Designing a minibinder for a Granulicatella single-stranded DNA-binding protein

The target is the single-stranded DNA-binding protein of Granulicatella sp. zg-ZJ, or possibly one domain of it.

Target sequence: MNCVNITGYLTKELSLKILENGTKVLNIRLANNQSKKNTSGEYEVCFFNMVAYNQIAENMCQHLKKGDRIGVTGKLISEQYRDKENRECEITKITIQHVDYLM

Starting binder sequence: GSESALEALFGGLDPEAEARAARQMQVFERVIQELNRGQPLSDAAFARFKEYQHEFLKQIPDDASEAEVERKFRAFLARKEQ

Folding the sequences together gives this model.
Amino acid sequence: MNCVNITGYLTKELSLKILENGTKVLNIRLANNQSKKNTSGEYEVCFFNMVAYNQIAENMCQHLKKGDRIGVTGKLISEQYRDKENRECEITKITIQHVDYLM
Amino acid sequence: GSESALEALFGGLDPEAEARAARQMQVFERVIQELNRGQPLSDAAFARFKEYQHEFLKQIPDDASEAEVERKFRAFLARKEQ
């Protein structure tokens, strides 16, 4: 079982990327406000990196802006990449499967 | 570290500024929910309040306190709903 359900706020404008093969890709960063405060009296905020493809990505770009709240259903993925020093690295993302547009 | 890949995707990261923005955005949700007495929004009201939120967000400084955001947003909504 690999399923995540997360709500949060878009903190950056959305930028749709179109790959050479025509695949539409949207990478977002979602800020999830925790319900409890830290020792400084501020709400804790977690950040999740997510990716959407094709129709989901296009629909998100058409309906969402910085500041909007969404609910995401998706799954965790690990992506491999090489850094500037050609070392193998890993980043965890959430692949978006469904979006709820929230207030 | 792995932040270099994220910086390429998002044009640089400032987690403290992002967290402040997220806390400000939560104020909008709370204020709208209070004005609507905790009831679900109709589709028309949802669209209207989203437009107000987007318009207001262009006016507020990124470093504004939650109290300042709340005060100004309530005043903004009062003018729009006259």

All structures and effects described here are computed predictions, not experimental measurements.

1. Under E18F and M25Y, predicted binding is worse. In the starting design, binder Glu18 in helix 2 hydrogen-bonds to target Thr11 and forms a salt bridge with target Arg29, while binder Met25 rests against target Tyr9 and Gly67. The mutant cannot be placed reliably on the target. Phenylalanine can make neither polar bond, a plausible cost, although the tyrosine may also contribute.

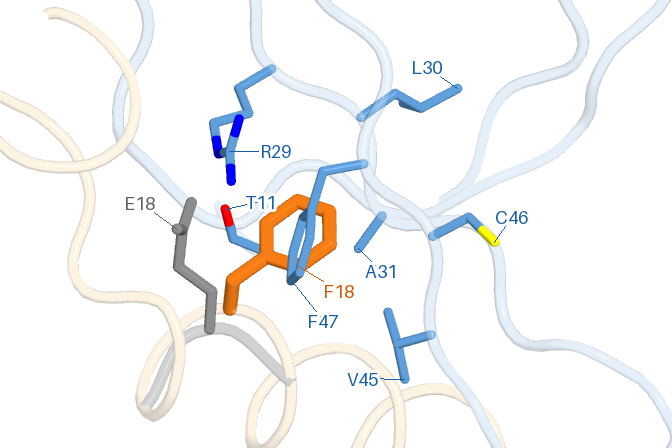
E18F overlaid on the parent's pose near target Thr11, Arg29 and Phe47, with the old side chain gray, the new one orange and target residues blue. These views use one predicted model apiece and draw its polar contacts as dashes; the text follows the consensus of the predictions, so the two can differ.

2. Here A5V, F10I, P15S and F46Y lower predicted binding, leaving no dependable model of the complex. In the parent sequence, Phe10 of helix 1 lies against target Lys12, Asn27, Ile28 and Arg29, and Phe46 of helix 3 against target Leu102 and Met103. Binder Ala5 touches target Tyr81, and binder Pro15 only grazes target Phe47. Altering either phenylalanine could disturb the fit, but no one substitution can be blamed.

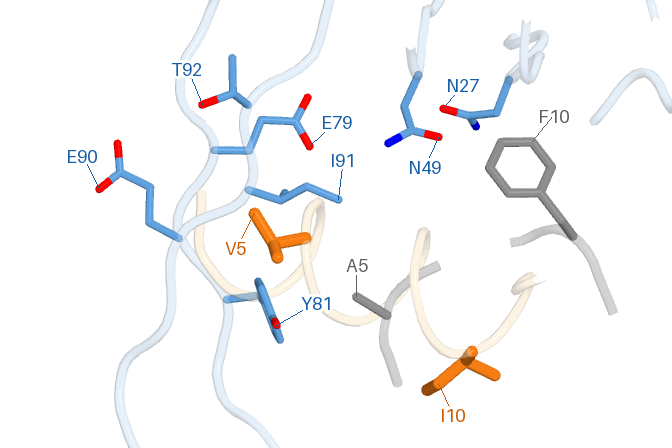
F10I and A5V overlaid on the parent's pose, with target Asn27, Asn49, Tyr81 and Ile91.

3. Grafting F49L onto the parent sequence loosens its predicted grip on the target. Binder Phe49, in helix 3, leans on target Met103, and with leucine the binding mode becomes uncertain. The smaller side chain may fill this space less well or give the binder's own helices less support.

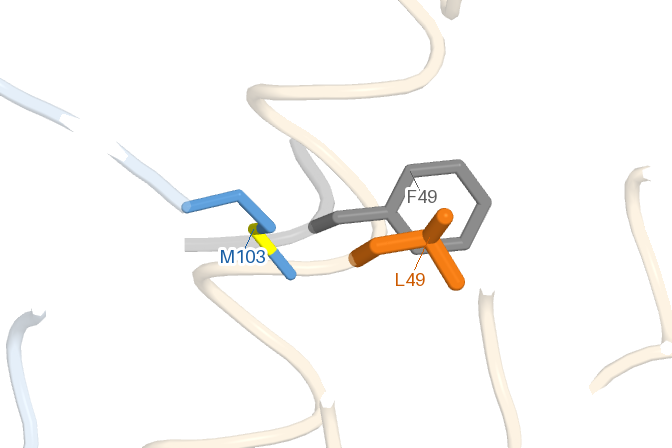
F49L beside target Met103.

4. Under A5L, predicted binding is worse. Binder Ala5 sits against target Tyr81, and the mutant yields no trustworthy pose. Leucine may be awkward to accommodate in this parent's arrangement of helix 1, but the contacts do not establish a cause.

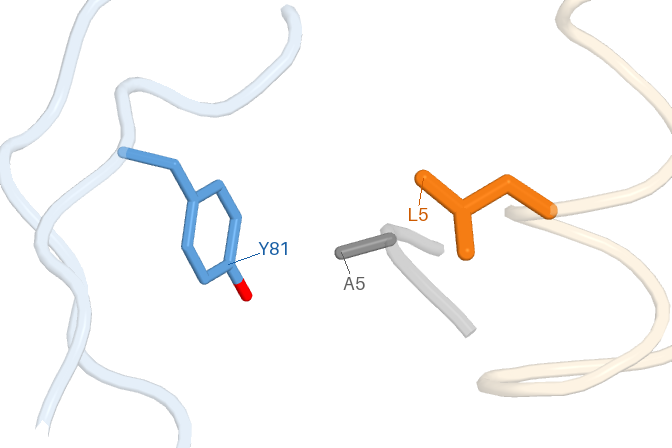
A5L overlaid on the parent's pose beside target Tyr81.

5. Here F10Y and M25F keep predicted binding about steady. Binder Phe25 retains methionine's contacts with target Tyr9 and Gly67 and also reaches target Thr11 and Lys66. Binder Tyr10 keeps target Asn27 and picks up Asn49, but leaves Lys12, Ile28 and Arg29. Elsewhere, binder Leu6, Phe49 and Lys50 lose contacts with target Asn49, Met103 and Leu102, respectively. Gains and losses may cancel, and the starting design remains the parent sequence.

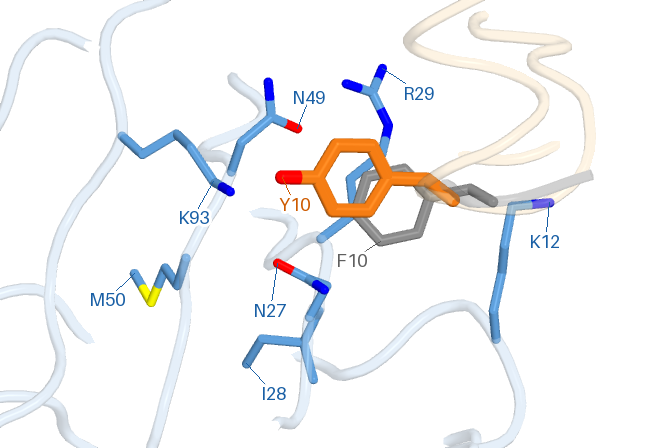
F10Y among target Lys12, Asn27, Ile28, Arg29 and Asn49.

6. Grafting P15I, E18M, R23I and I32L onto the parent sequence loosens its predicted grip, and no convincing complex emerges. Methionine cannot reproduce binder Glu18's salt bridge to target Arg29, nor isoleucine the side-chain hydrogen bonding available to binder Arg23, which bonds to the backbone of target Tyr43. These polar losses in helix 2 are likely suspects, though the changes at binder positions 15 and 32, near target Phe47 and Met103, may matter too.

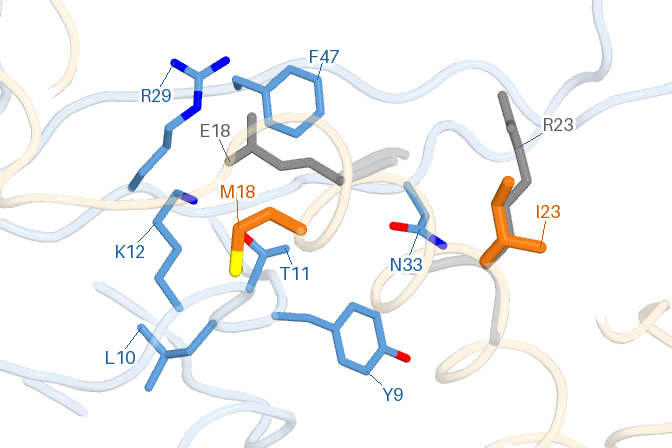
E18M and R23I overlaid on the parent's pose, with target Thr11, Arg29, Asn33 and Phe47.

7. Under L13F and Q53K, predicted binding is far better. In the loop after helix 1, binder Phe13 keeps leucine's contact with target Arg29 and extends to target Phe47. In helix 3, binder Lys53 preserves glutamine's hydrogen bond to the backbone of target Gly67, adding another to the Met103 backbone and a salt bridge to Asp68. An aromatic ring suits the arginine and phenylalanine, and a positive charge suits the aspartate, so either substitution could help. Binder Glu18 and Met25 also gain contacts, while Leu6 and Phe10 lose some. This mutant becomes the parent sequence.

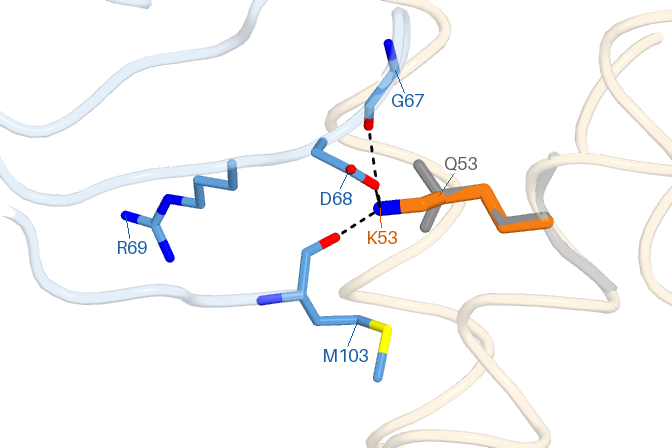
Q53K with target Gly67, Asp68, Arg69 and Met103.

8. Here M25F raises predicted binding. Binder Phe25 covers target Tyr9, Thr11, Lys66 and Gly67, as methionine does in this parent, but no longer touches Leu10. Since the footprint does not grow, the benefit may come from a flat, rigid ring fitting the patch better than a flexible chain. Made alone in this background, the substitution shows a gain not seen when it accompanied F10Y, and it is carried forward.

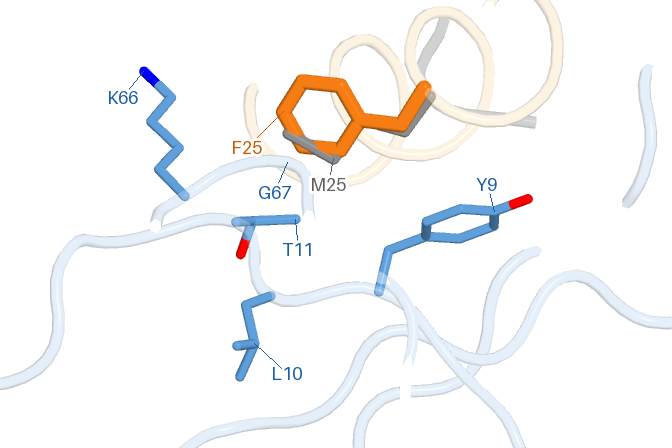
M25F against target Tyr9, Leu10, Thr11, Lys66 and Gly67.

9. Grafting A5L onto the parent sequence leaves its predicted grip essentially unchanged. Binder Ala5 now has no consistent partner on the target, and leucine reaches target Lys93 without evident benefit. Helix 1 may sit differently than in the starting design, which could explain why leucine is now tolerated. Alanine stays.

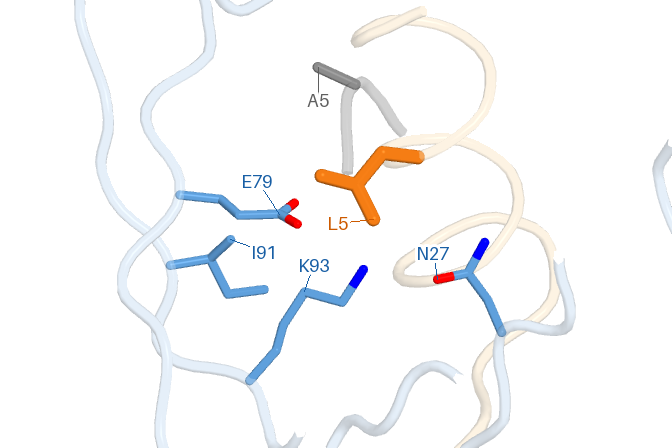
A5L with the parent overlaid on the mutant's pose, near target Asn27, Glu79, Ile91 and Lys93.

10. Under S4E, predicted binding is practically unaffected. Neither serine nor glutamate at this helix 1 position engages the target consistently, so the added charge appears to find no partner. The substitution is not kept.

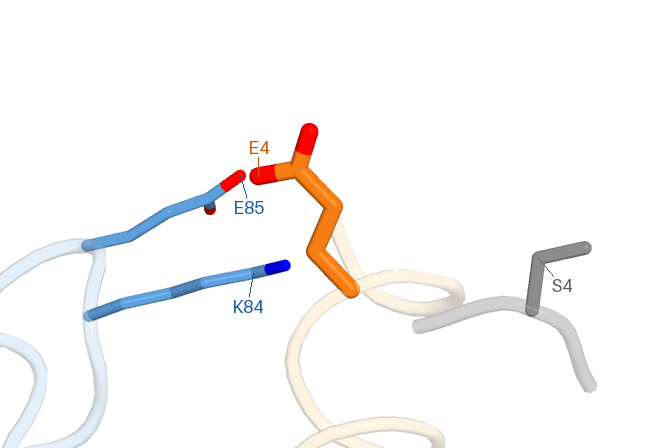
S4E with the parent overlaid on the mutant's pose, near target Lys84 and Glu85.

11. Here L57I raises predicted binding. Binder Leu57, in helix 3, only brushes target Lys66 and Gly67, whereas isoleucine settles against both. The two side chains are equal in size and similarly hydrophobic, so the gain probably reflects shape, with branching nearer the backbone placing the bulk closer to the target. Ile57 joins the parent sequence.

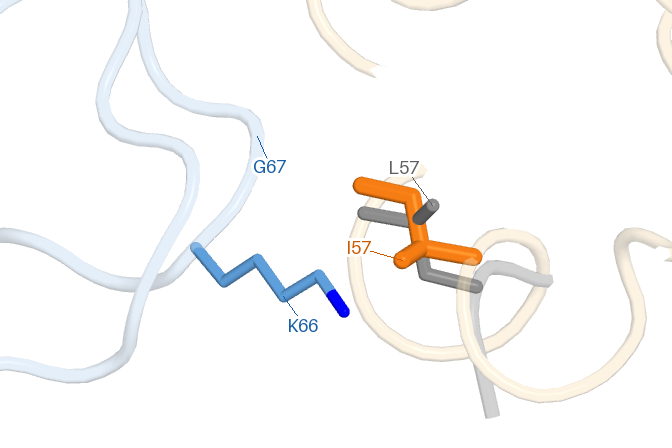
L57I beside target Lys66 and Gly67.

12. Grafting E3K, F13Y, R23K and I32D onto the parent sequence greatly loosens its predicted grip, and the mutant has no reliable placement. Binder Ile32 lies against target Met103, a hydrophobic partner poorly suited to aspartate. Lysine keeps the charge of binder Arg23 but may not bridge target Glu42 and the Tyr43 backbone as arginine does. Tyrosine adds a hydroxyl where binder Phe13 meets target Arg29 and Phe47, while binder Glu3 has no regular contact to lose. The individual costs cannot be separated.

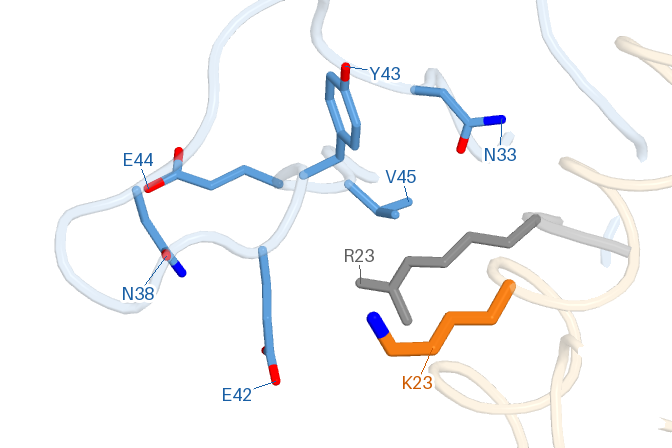
R23K near target Glu42, Tyr43, Glu44 and Val45.

13. Under S4E and Q33H, predicted binding is about the same. Neither binder position 4 nor position 33, in helix 2, makes a lasting contact with the target before or after substitution, which fits the outcome. The parent sequence is retained.

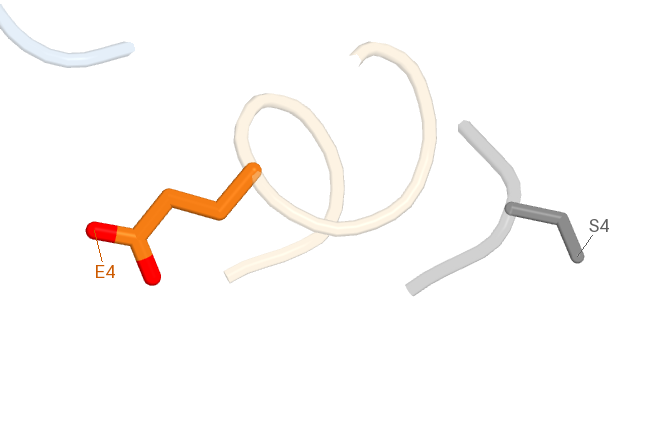
S4E with the parent overlaid on the mutant's pose and no target residue close enough to be drawn.

14. Here L9M, K50V, K53L and H54A sharply lower predicted binding, and the pose can no longer be assigned with confidence. Binder Lys50 and Lys53 form salt bridges with target Asp68, and binder His54 hydrogen-bonds to it. The lysines also bond to the target backbone, Lys50 at His63 and Lys53 at Gly67 and Met103. Nonpolar replacements cannot sustain this network, a likelier explanation than the change at binder Leu9, which only skims target Tyr81.

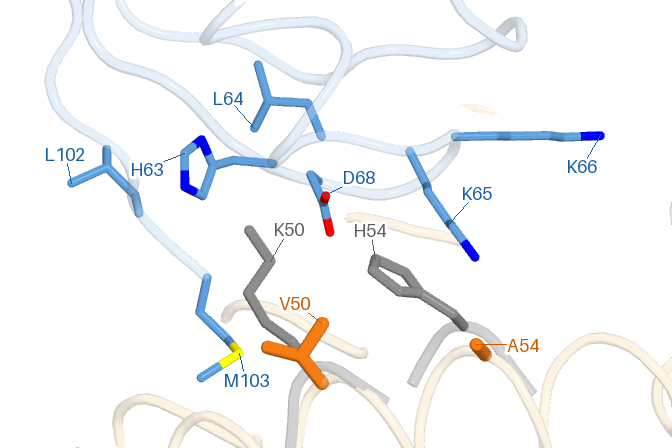
K50V and H54A overlaid on the parent's pose, with target His63, Lys65, Asp68 and Met103.

15. Grafting E3L, Q26A, E29D and Q33H onto the parent sequence improves its predicted grip. Binder Asp29 gives up glutamate's salt bridge to target Arg69 but lies against target Tyr9 and hydrogen-bonds to it. Binder Ala26 still touches that tyrosine, while losing glutamine's hydrogen bond to target Asn33. Binder His33 now rests on target Met103 and bonds to its backbone, binder Leu41 also meets Met103, and binder Leu3 stays off the interface. Binder Lys53 loses its links to target Asp68 and Met103. Histidine made no such contact in mutant 13, so its role probably depends on the accompanying changes. All four substitutions are carried forward, with none individually credited.

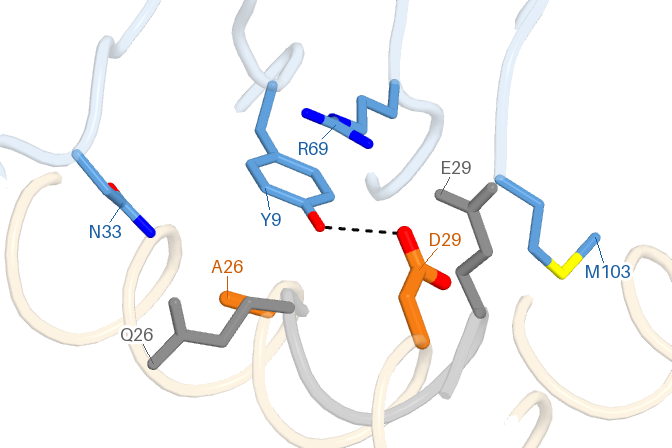
E29D and Q26A with target Tyr9, Asn33, Arg69 and Met103.

16. Under K50R, predicted binding is little affected. Binder Arg50 reproduces lysine's salt bridge to target Asp68 and its hydrogen bond to the backbone of target His63. Either long, positive side chain appears to serve, and lysine stays.

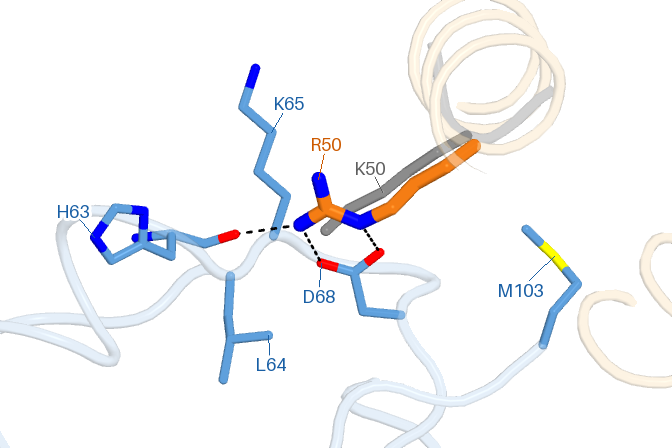
K50R near target His63, Leu64, Lys65 and Asp68.

17. Here A5L keeps predicted binding roughly steady. Unlike alanine in this parent, binder Leu5 touches target Tyr81 and Ile91, and binder Leu6 and Phe10 gain contacts with target Ile91 and Ile28, respectively. This extra packing along helix 1 brings no clear advantage, and the substitution is not kept.

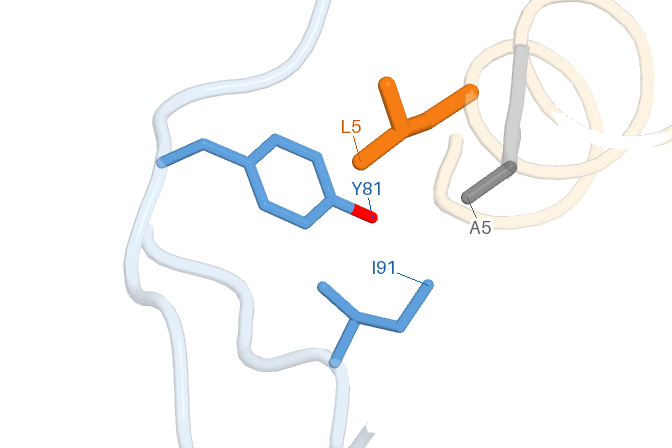
A5L with the parent overlaid on the mutant's pose, beside target Tyr81 and Ile91.

The best design overall is mutant 15, which differs from the start by E3L, L13F, M25F, Q26A, E29D, Q33H, Q53K and L57I. Its interface is modelled with confidence, and its predicted binding is far better than that of the starting design.

Final binder sequence: GSLSALEALFGGFDPEAEARAARQFAVFDRVIHELNRGQPLSDAAFARFKEYKHEFIKQIPDDASEAEVERKFRAFLARKEQ

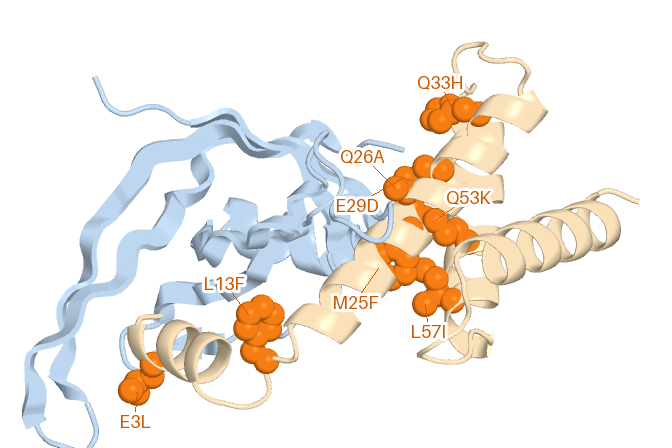
The final complex, with the target pale blue, the binder pale orange and side chains that differ from the start as orange spheres.

The predictions favor a binder that engages this target mainly through helices 2 and 3 and the loop before them. The clearest single preferences are phenylalanine at binder position 25, over target Tyr9, Thr11, Lys66 and Gly67, and isoleucine at 57, beside target Lys66. Phenylalanine at binder position 13, against target Arg29 and Phe47, is favored together with lysine at 53, which bonds to the target's Gly67 backbone. Around target Met103, the favored design places hydrophobic Ile32, Leu41 and Phe46, plus a hydrogen-bonding His33. Its small Ala26 and short, acidic Asp29 meet target Tyr9, although these two and His33 are supported only as part of a group.

The predictions also favor keeping complementary polar side chains: an acid at binder position 18 for target Arg29 and Thr11, arginine at 23 for target Glu42 and Tyr43, and lysine or arginine at 50 with histidine at 54 for target Asp68. Mutants that make these positions nonpolar, or put an acid at binder position 32, fare worse, though always with other substitutions present. Shrinking binder Phe49 to leucine is unfavorable in the starting design, and neither charge at binder position 4 nor bulk at 5 offers a predicted gain.